Designing a nanobody against a DUF4440 protein

The target is a DUF4440 domain-containing protein from Actinomycetes, possibly one domain of a longer chain.

Target sequence: MLACDESFFGALLAADHDALGSILTHDFLIVDVMSGQVTGRDDLLAAVRSGELLFSEVAQYAGERSVRCRDRAAVVIGRTRMTMRFQGREATASSRYTHVYTRDGGRWRLMSAQRTPIAP

Starting nanobody: EVKLVESGGGLVQPGGSLRLSCAASGSLSHFRLVGWYRQTPGKQRDLVADIITFFPTKYGDSVKGRFTISRDNTKNTVYLQMNSLKPEDTAVYYCYGVTFPGNGYWGQGTQVTVSS

Predicted starting complex, target first:
Amino acid sequence: MLACDESFFGALLAADHDALGSILTHDFLIVDVMSGQVTGRDDLLAAVRSGELLFSEVAQYAGERSVRCRDRAAVVIGRTRMTMRFQGREATASSRYTHVYTRDGGRWRLMSAQRTPIAP
Amino acid sequence: EVKLVESGGGLVQPGGSLRLSCAASGSLSHFRLVGWYRQTPGKQRDLVADIITFFPTKYGDSVKGRFTISRDNTKNTVYLQMNSLKPEDTAVYYCYGVTFPGNGYWGQGTQVTVSS
């Protein structure tokens, strides 16, 4: 399960939309805490595929990660520092995240994600 | 076809307030970027404010603390609340948006005039 969470961030950094697609559930949603916008699986994958969502840095803090499992569900709370690019803009943010995983066919897949920014 | 239509411009006294609206013909949730630019005659368009998915809200330096951008996906509308207006805020204000995958769309513009 933690390996799946590491693979998710690795796929973002590598812009590997195929790997990302294999990690996400078909009904995956992510909530953007900056705008309140909800982004679905297909929109996220399309943005990665087109090169419009790019990450130049993803730092994970393994010592600040917790996992809670109940049957076929797992909740990961962790911390990252990520640098993103869009339309010539670059932004770096530290965030505390919640990832909700579900087990399907013996594999953990990411069903929901949300971030809270950490003030500098 | 995606269409952005601005409204709410007009004449206002210095120190006054206006609220601009930008209505999207399709679902606003498909826009990764929504924002406002302004243009005075003989100048290029300057960023006023934008909201980009996963990015902090950005404001132009001259409007920070006075202007607030927001979006309401249920109404398919982007707002610009303009407070403490100054004569230098006089411009045509344009709504701008970028969808997934990234095509950019401009509105027609709405005139804001700040004059005593």

The site spans target strand residues I30, D32, Q37, T39, L53, M84, R85, F86, R89, E90 and A91, helix residues D43, A46, A47 and S50, and loop residues E52 and Q87. Each chain is numbered sequentially, with no antibody scheme, and every edit is to the binder. All structures and outcomes here are computed predictions about the interface, not measurements. The starting nanobody, which the model cannot place reliably on the target, is the current lead.

What does T53S do in CDR2? The modelled interface deteriorates, and the edit is dropped. Serine keeps threonine's hydroxyl but lacks its methyl group. Neither design has a dependable pose, so contacts cannot explain the difference.

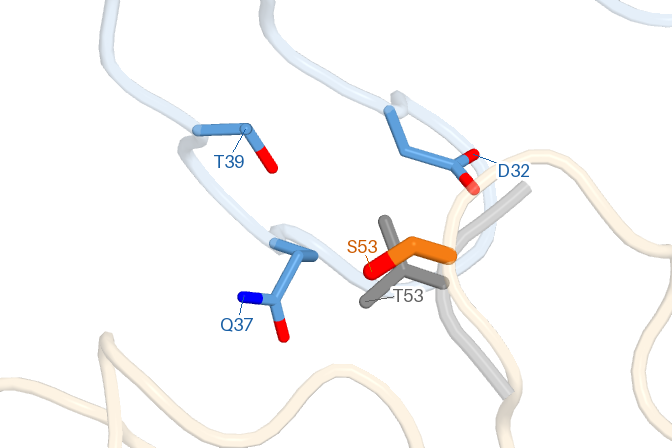
T53S beside target D32, Q37 and T39, with the old side chain gray, the new one orange and target residues blue. Here and below, any dashes link polar atoms that lie close in one sampled model; the text goes by what most predictions agree on, which may be fewer bonds.

How do I52V in CDR2 and N103R in CDR3 fare together? Predicted binding is stronger, and this variant becomes the current lead. A definite pose emerges, with the smaller V52 resting against target F86, while R103 makes no consistent contact. Because the edits arrive together, neither can be credited alone.

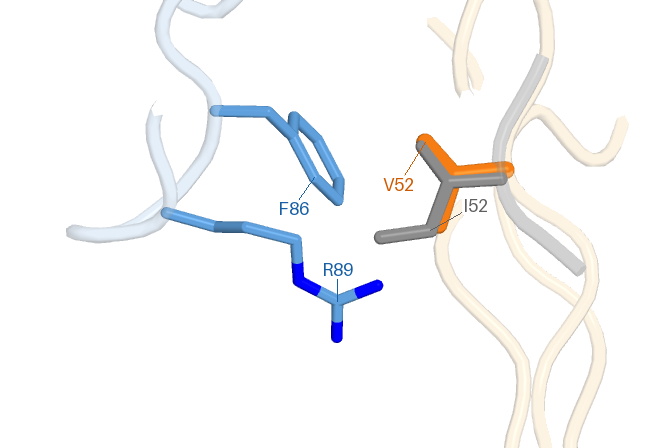
I52V with target F86 and R89.

What follows from F54Y in CDR2? The variant is much less likely to bind, by the model. Binder F54 nestles against target I30, L53 and M84, and its backbone hydrogen-bonds to target D32. With tyrosine, no reliable pose remains, suggesting that this hydrophobic patch accommodates an added hydroxyl poorly.

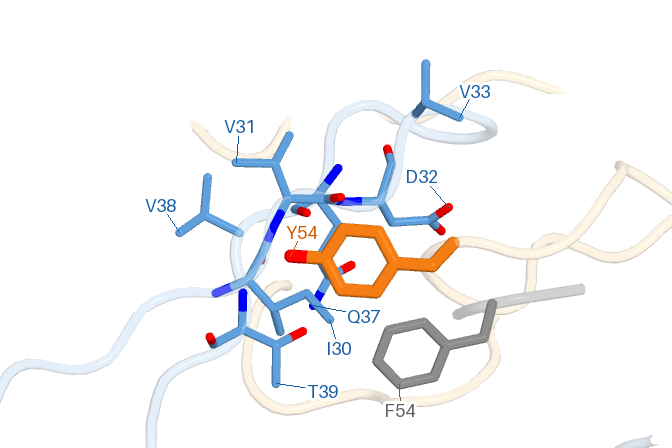
F54Y, laid onto the earlier design's pose, with target I30, D32 and neighbors.

What is the effect of L33D in CDR1? The modelled interaction gets weaker. Aspartate still touches target F86, as leucine does, and binder R32 trades its hydrogen bond to the backbone of target E52 for a salt bridge with that residue. A charged group is probably a poorer partner than leucine for the aromatic ring.

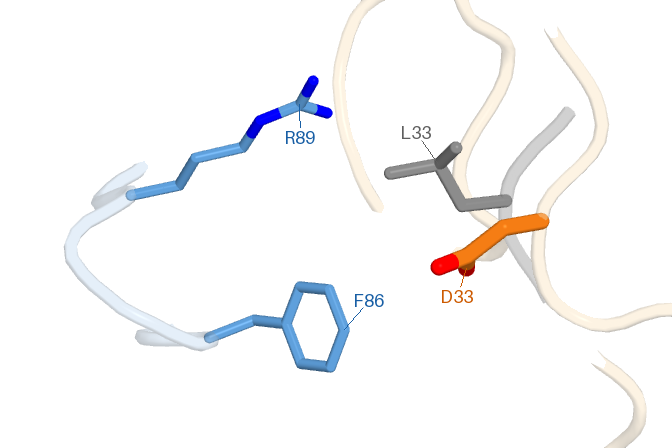
L33D with target F86 and R89.

How does F100W in CDR3 turn out? It is predicted to be strongly deleterious. Binder F100 lies against target T39, D43 and A47, whereas the tryptophan variant has no dependable placement. The larger double ring may not fit this surface beside the helix.

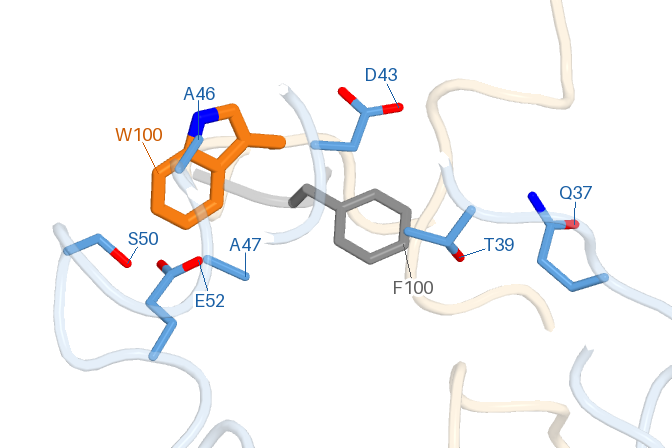
F100W with target T39, D43, A47 and neighbors.

What happens with F55L in CDR2 and G102P in CDR3 combined? Predicted binding is far weaker, and the pose becomes uncertain. In the current lead, F55 spreads across target M84, R85, F86, R89, E90 and A91, while G102 only grazes target E52 and Q87. Leucine removes a broad ring and proline restricts the backbone, so either or both could be responsible.

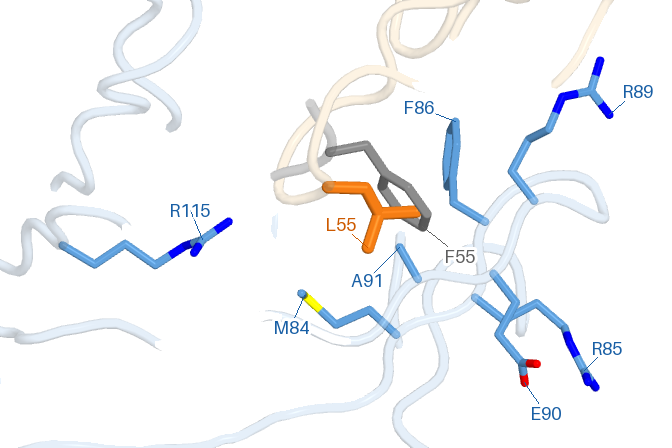
F55L with target M84, F86, R89 and neighbors.

Where does F31S in CDR1 lead? The modelled interface deteriorates sharply, leaving no trustworthy pose. Binder F31 hydrogen-bonds to target Q37 through its backbone, which serine could also do, so that contact does not explain the loss. The ring may instead help shape the loop.

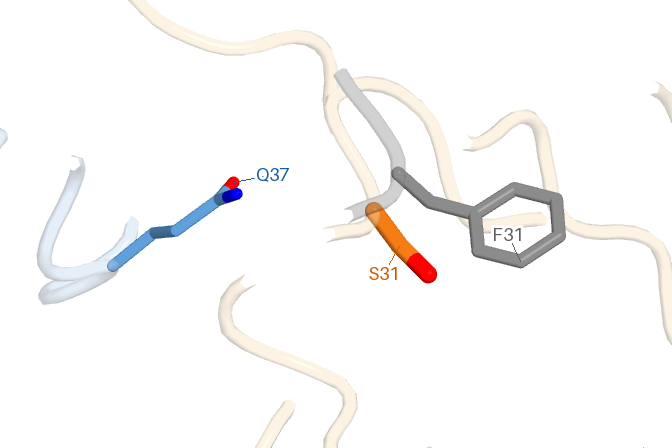
F31S with target Q37.

What comes of V98Y in CDR3? The variant is less likely to bind, by the model. Tyrosine keeps valine's contact with target F86 and adds packing and hydrogen bonds to target E52 and Q87. Binder R32 gains a hydrogen bond to target T39, and binder F100 reaches target E52. However, binder H30 loses its hydrogen bond to target D43, and R32 loses its hold on target F86 and the E52 backbone. The bulkier residue seems to gain contacts at its neighbors' expense.

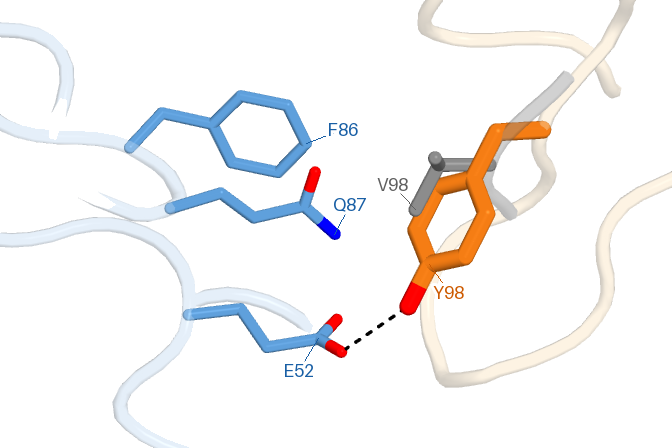
V98Y with target E52, F86 and Q87.

How does the design respond to T53D in CDR2? The modelled interaction gets much weaker. Binder T53 brushes target D32, Q37 and T39, but with aspartate the model cannot settle on a pose. Like serine, aspartate gives up threonine's branched shape, and it may also be repelled by target D32.

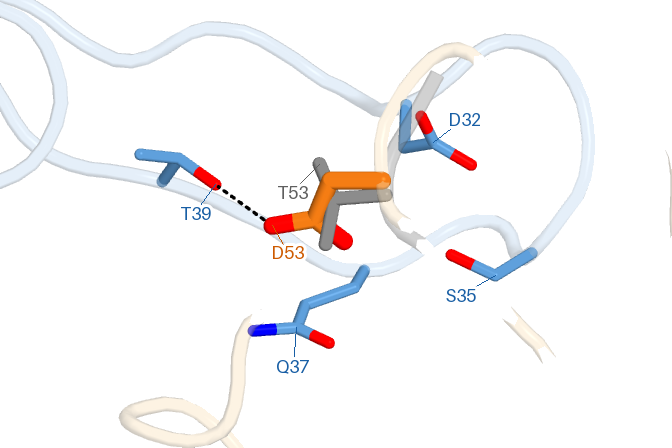
T53D with target D32, S35, Q37 and T39.

What does G102E do in CDR3? It is predicted to be deleterious. Where glycine makes only glancing contact, glutamate hydrogen-bonds to target Q87 but presses against the like-charged target E52. Binder F54 also loses target M84, F100 loses target T39, and the P101 backbone loses its hydrogen bond to target S50. Repulsion or reduced loop freedom could account for these shifts.

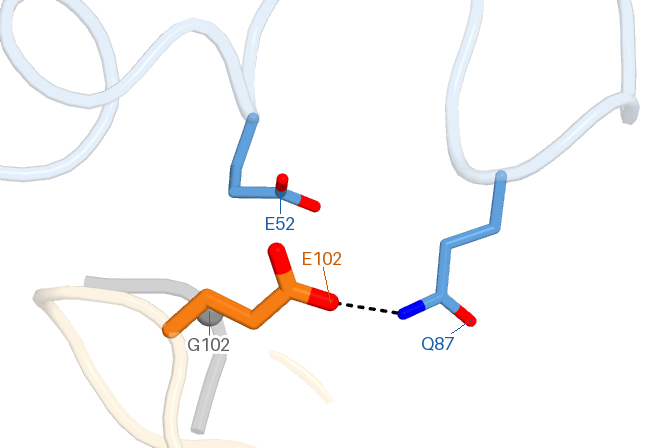
G102E with target E52 and Q87.

How does F100L in CDR3 compare with the current lead? Predicted binding is weaker. Leucine retains target A47 but no longer reaches T39 or D43, and the backbone hydrogen bond from binder P101 to target S50 disappears. Taken with the tryptophan result, this suggests that phenylalanine's size and shape suit the spot.

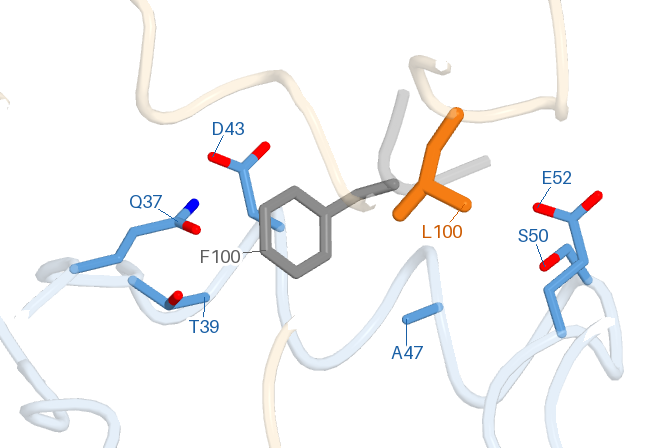
F100L with target T39, D43, A47 and neighbors.

What results from L33K in CDR1? The variant is far less likely to bind, by the model. Leucine's contact with target F86 gives way to an uncertain pose. Both charges have now fared worse here, pointing to a preference for a nonpolar side chain, and lysine may additionally be repelled by target R89.

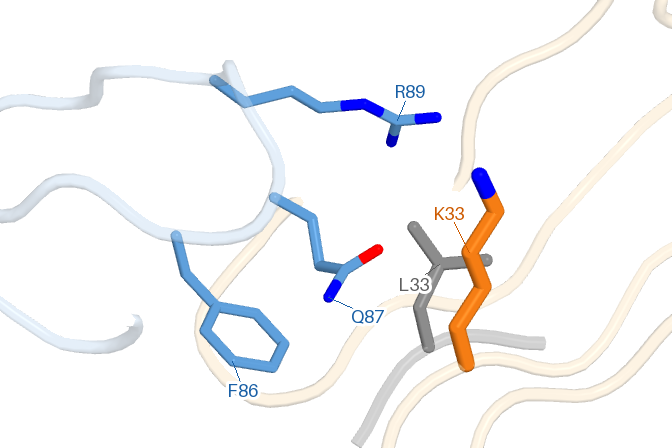
L33K with target F86, Q87 and R89.

What is the outcome of S29G in CDR1? The modelled interface deteriorates. Glycine preserves the backbone hydrogen bond to target Q37, while binder R32 gains a salt bridge to target E52 and binder I51 meets target S35. Yet binder F54 loses target M84, and P101 loses its hydrogen bond to target S50. A more flexible loop may let the binder shift, though the contacts give no clear cause.

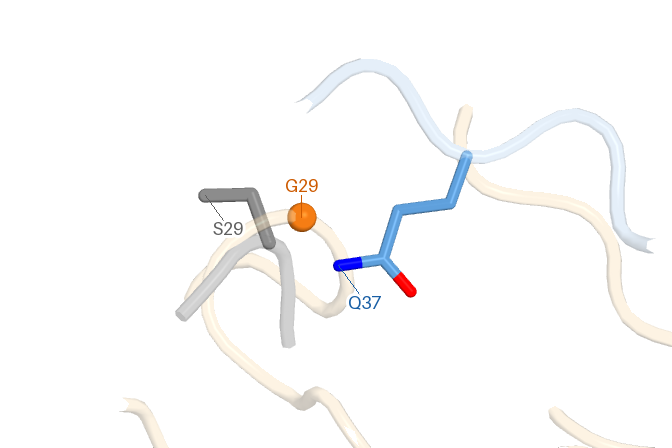
S29G with target Q37.

What happens with F55W in CDR2? Predicted binding is much weaker. Phenylalanine's broad contact across target M84 to F86 and R89 to A91 is replaced by no reliable pose at all. Tryptophan is also aromatic, so the likely problem is its size or shape.

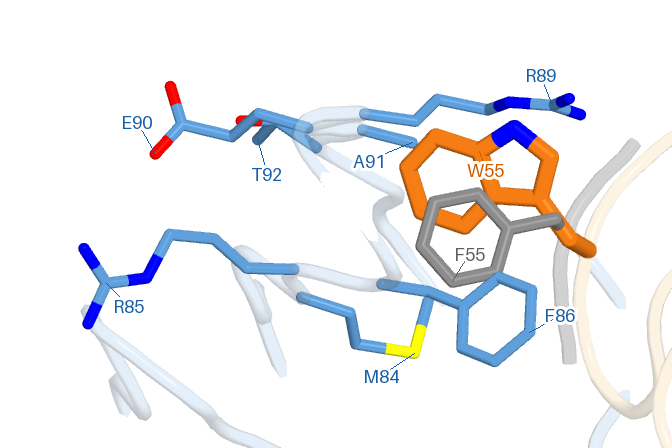
F55W, laid onto the earlier design's pose, with target M84, F86, R89 and neighbors.

How does F54G in CDR2 fare? It is predicted to be highly deleterious, and the binder can no longer be placed with confidence. Glycine leaves no side chain to cover target I30, L53 and M84. It may also loosen the backbone that hydrogen-bonds to target D32.

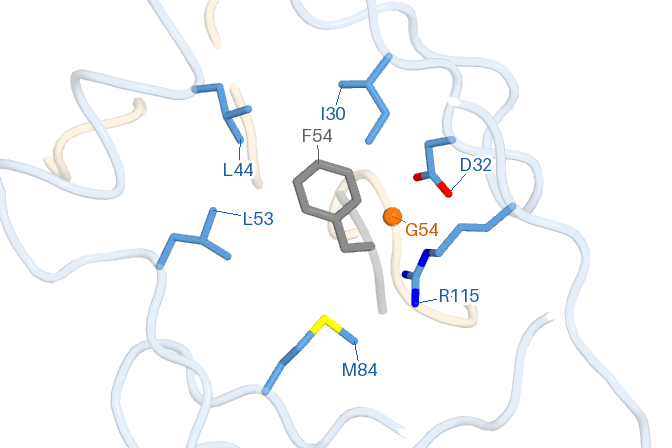
F54G, laid onto the earlier design's pose, with target I30, D32, L53, M84 and neighbors.

What is the effect of R32L in CDR1? The modelled interaction gets stronger, and this variant becomes the current lead. Arginine hydrogen-bonds to the backbone of target E52 and touches target L53 and F86. Leucine keeps only F86, and binder F54 loses target M84, so the contacts alone do not explain the gain. Leucine may spare the cost of partly burying a charge beside an aromatic ring.

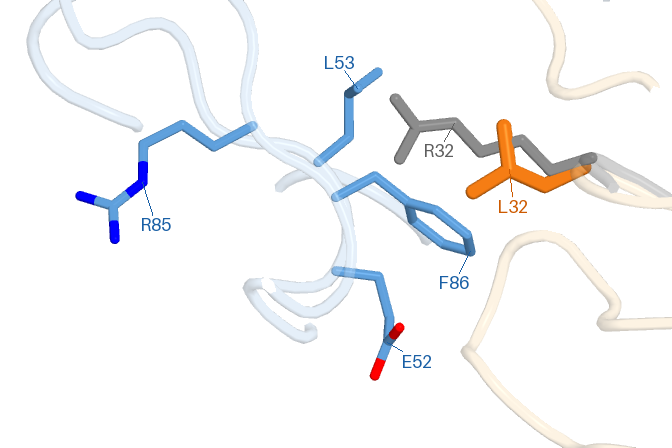
R32L with target E52, L53, R85 and F86.

What follows from P101S in CDR3? The modelled interface improves, and the edit joins the current lead. Proline rests on target A46 and makes a backbone hydrogen bond to target S50, whereas serine only skims A46, S50 and E52. The gains lie elsewhere: binder F100 forms a backbone-to-backbone hydrogen bond with target A47, F54 regains target M84, and K58 meets target R89. Removing proline's constraint plausibly lets the loop settle against the helix.

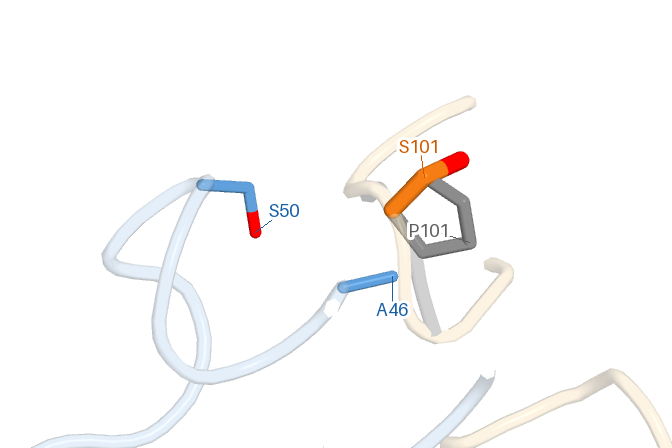
P101S with target A46 and S50.

How does F54A in CDR2 turn out? Predicted binding is weaker, so phenylalanine stays. Alanine keeps the backbone hydrogen bond to target D32 and the contact with M84, but loses packing against target I30, D32 and L53. Binder K58 also leaves target R89. Together with tyrosine and glycine, this suggests that the patch favors a full, nonpolar ring.

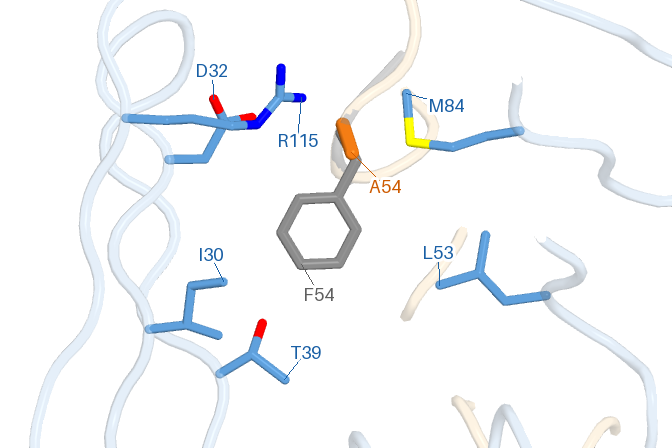
F54A with target I30, D32, L53, M84 and neighbors.

The best design overall carries R32L, I52V, P101S and N103R. It has a confidently modelled interface and is far more likely to bind than the start, by the model.

Final sequence: EVKLVESGGGLVQPGGSLRLSCAASGSLSHFLLVGWYRQTPGKQRDLVADIVTFFPTKYGDSVKGRFTISRDNTKNTVYLQMNSLKPEDTAVYYCYGVTFSGRGYWGQGTQVTVSS

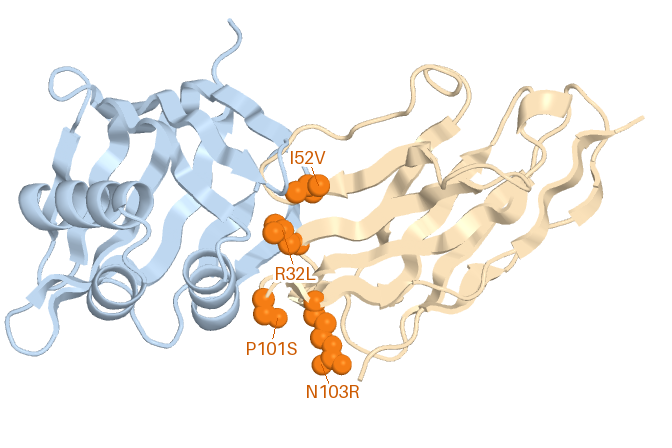
The final complex, with the target pale blue, the binder pale orange and side chains that differ from the start as orange spheres.

The predictions favor phenylalanine at three binder positions: F54 over target I30, L53 and M84, F55 across the strands around target F86, and F100 against target T39, D43 and A47. Around target F86 they favor moderate aliphatic side chains, as in binder L32, L33 and V52. They also favor keeping binder S29, F31, T53, V98 and G102, with serine rather than proline at 101.

Polar contacts complete the modelled interface. Binder H30 hydrogen-bonds to target D43, framework R71 and N73 to target Q37, the F54 backbone to target D32, and the F100 backbone to target A47 and S50. Binder D50 forms a salt bridge with target R89. The predictions argue against enlarging the key rings, shrinking F54 or F100, charging position 33, placing acids near target D32 or E52, and adding hydrogen bonds at the cost of the surrounding fit.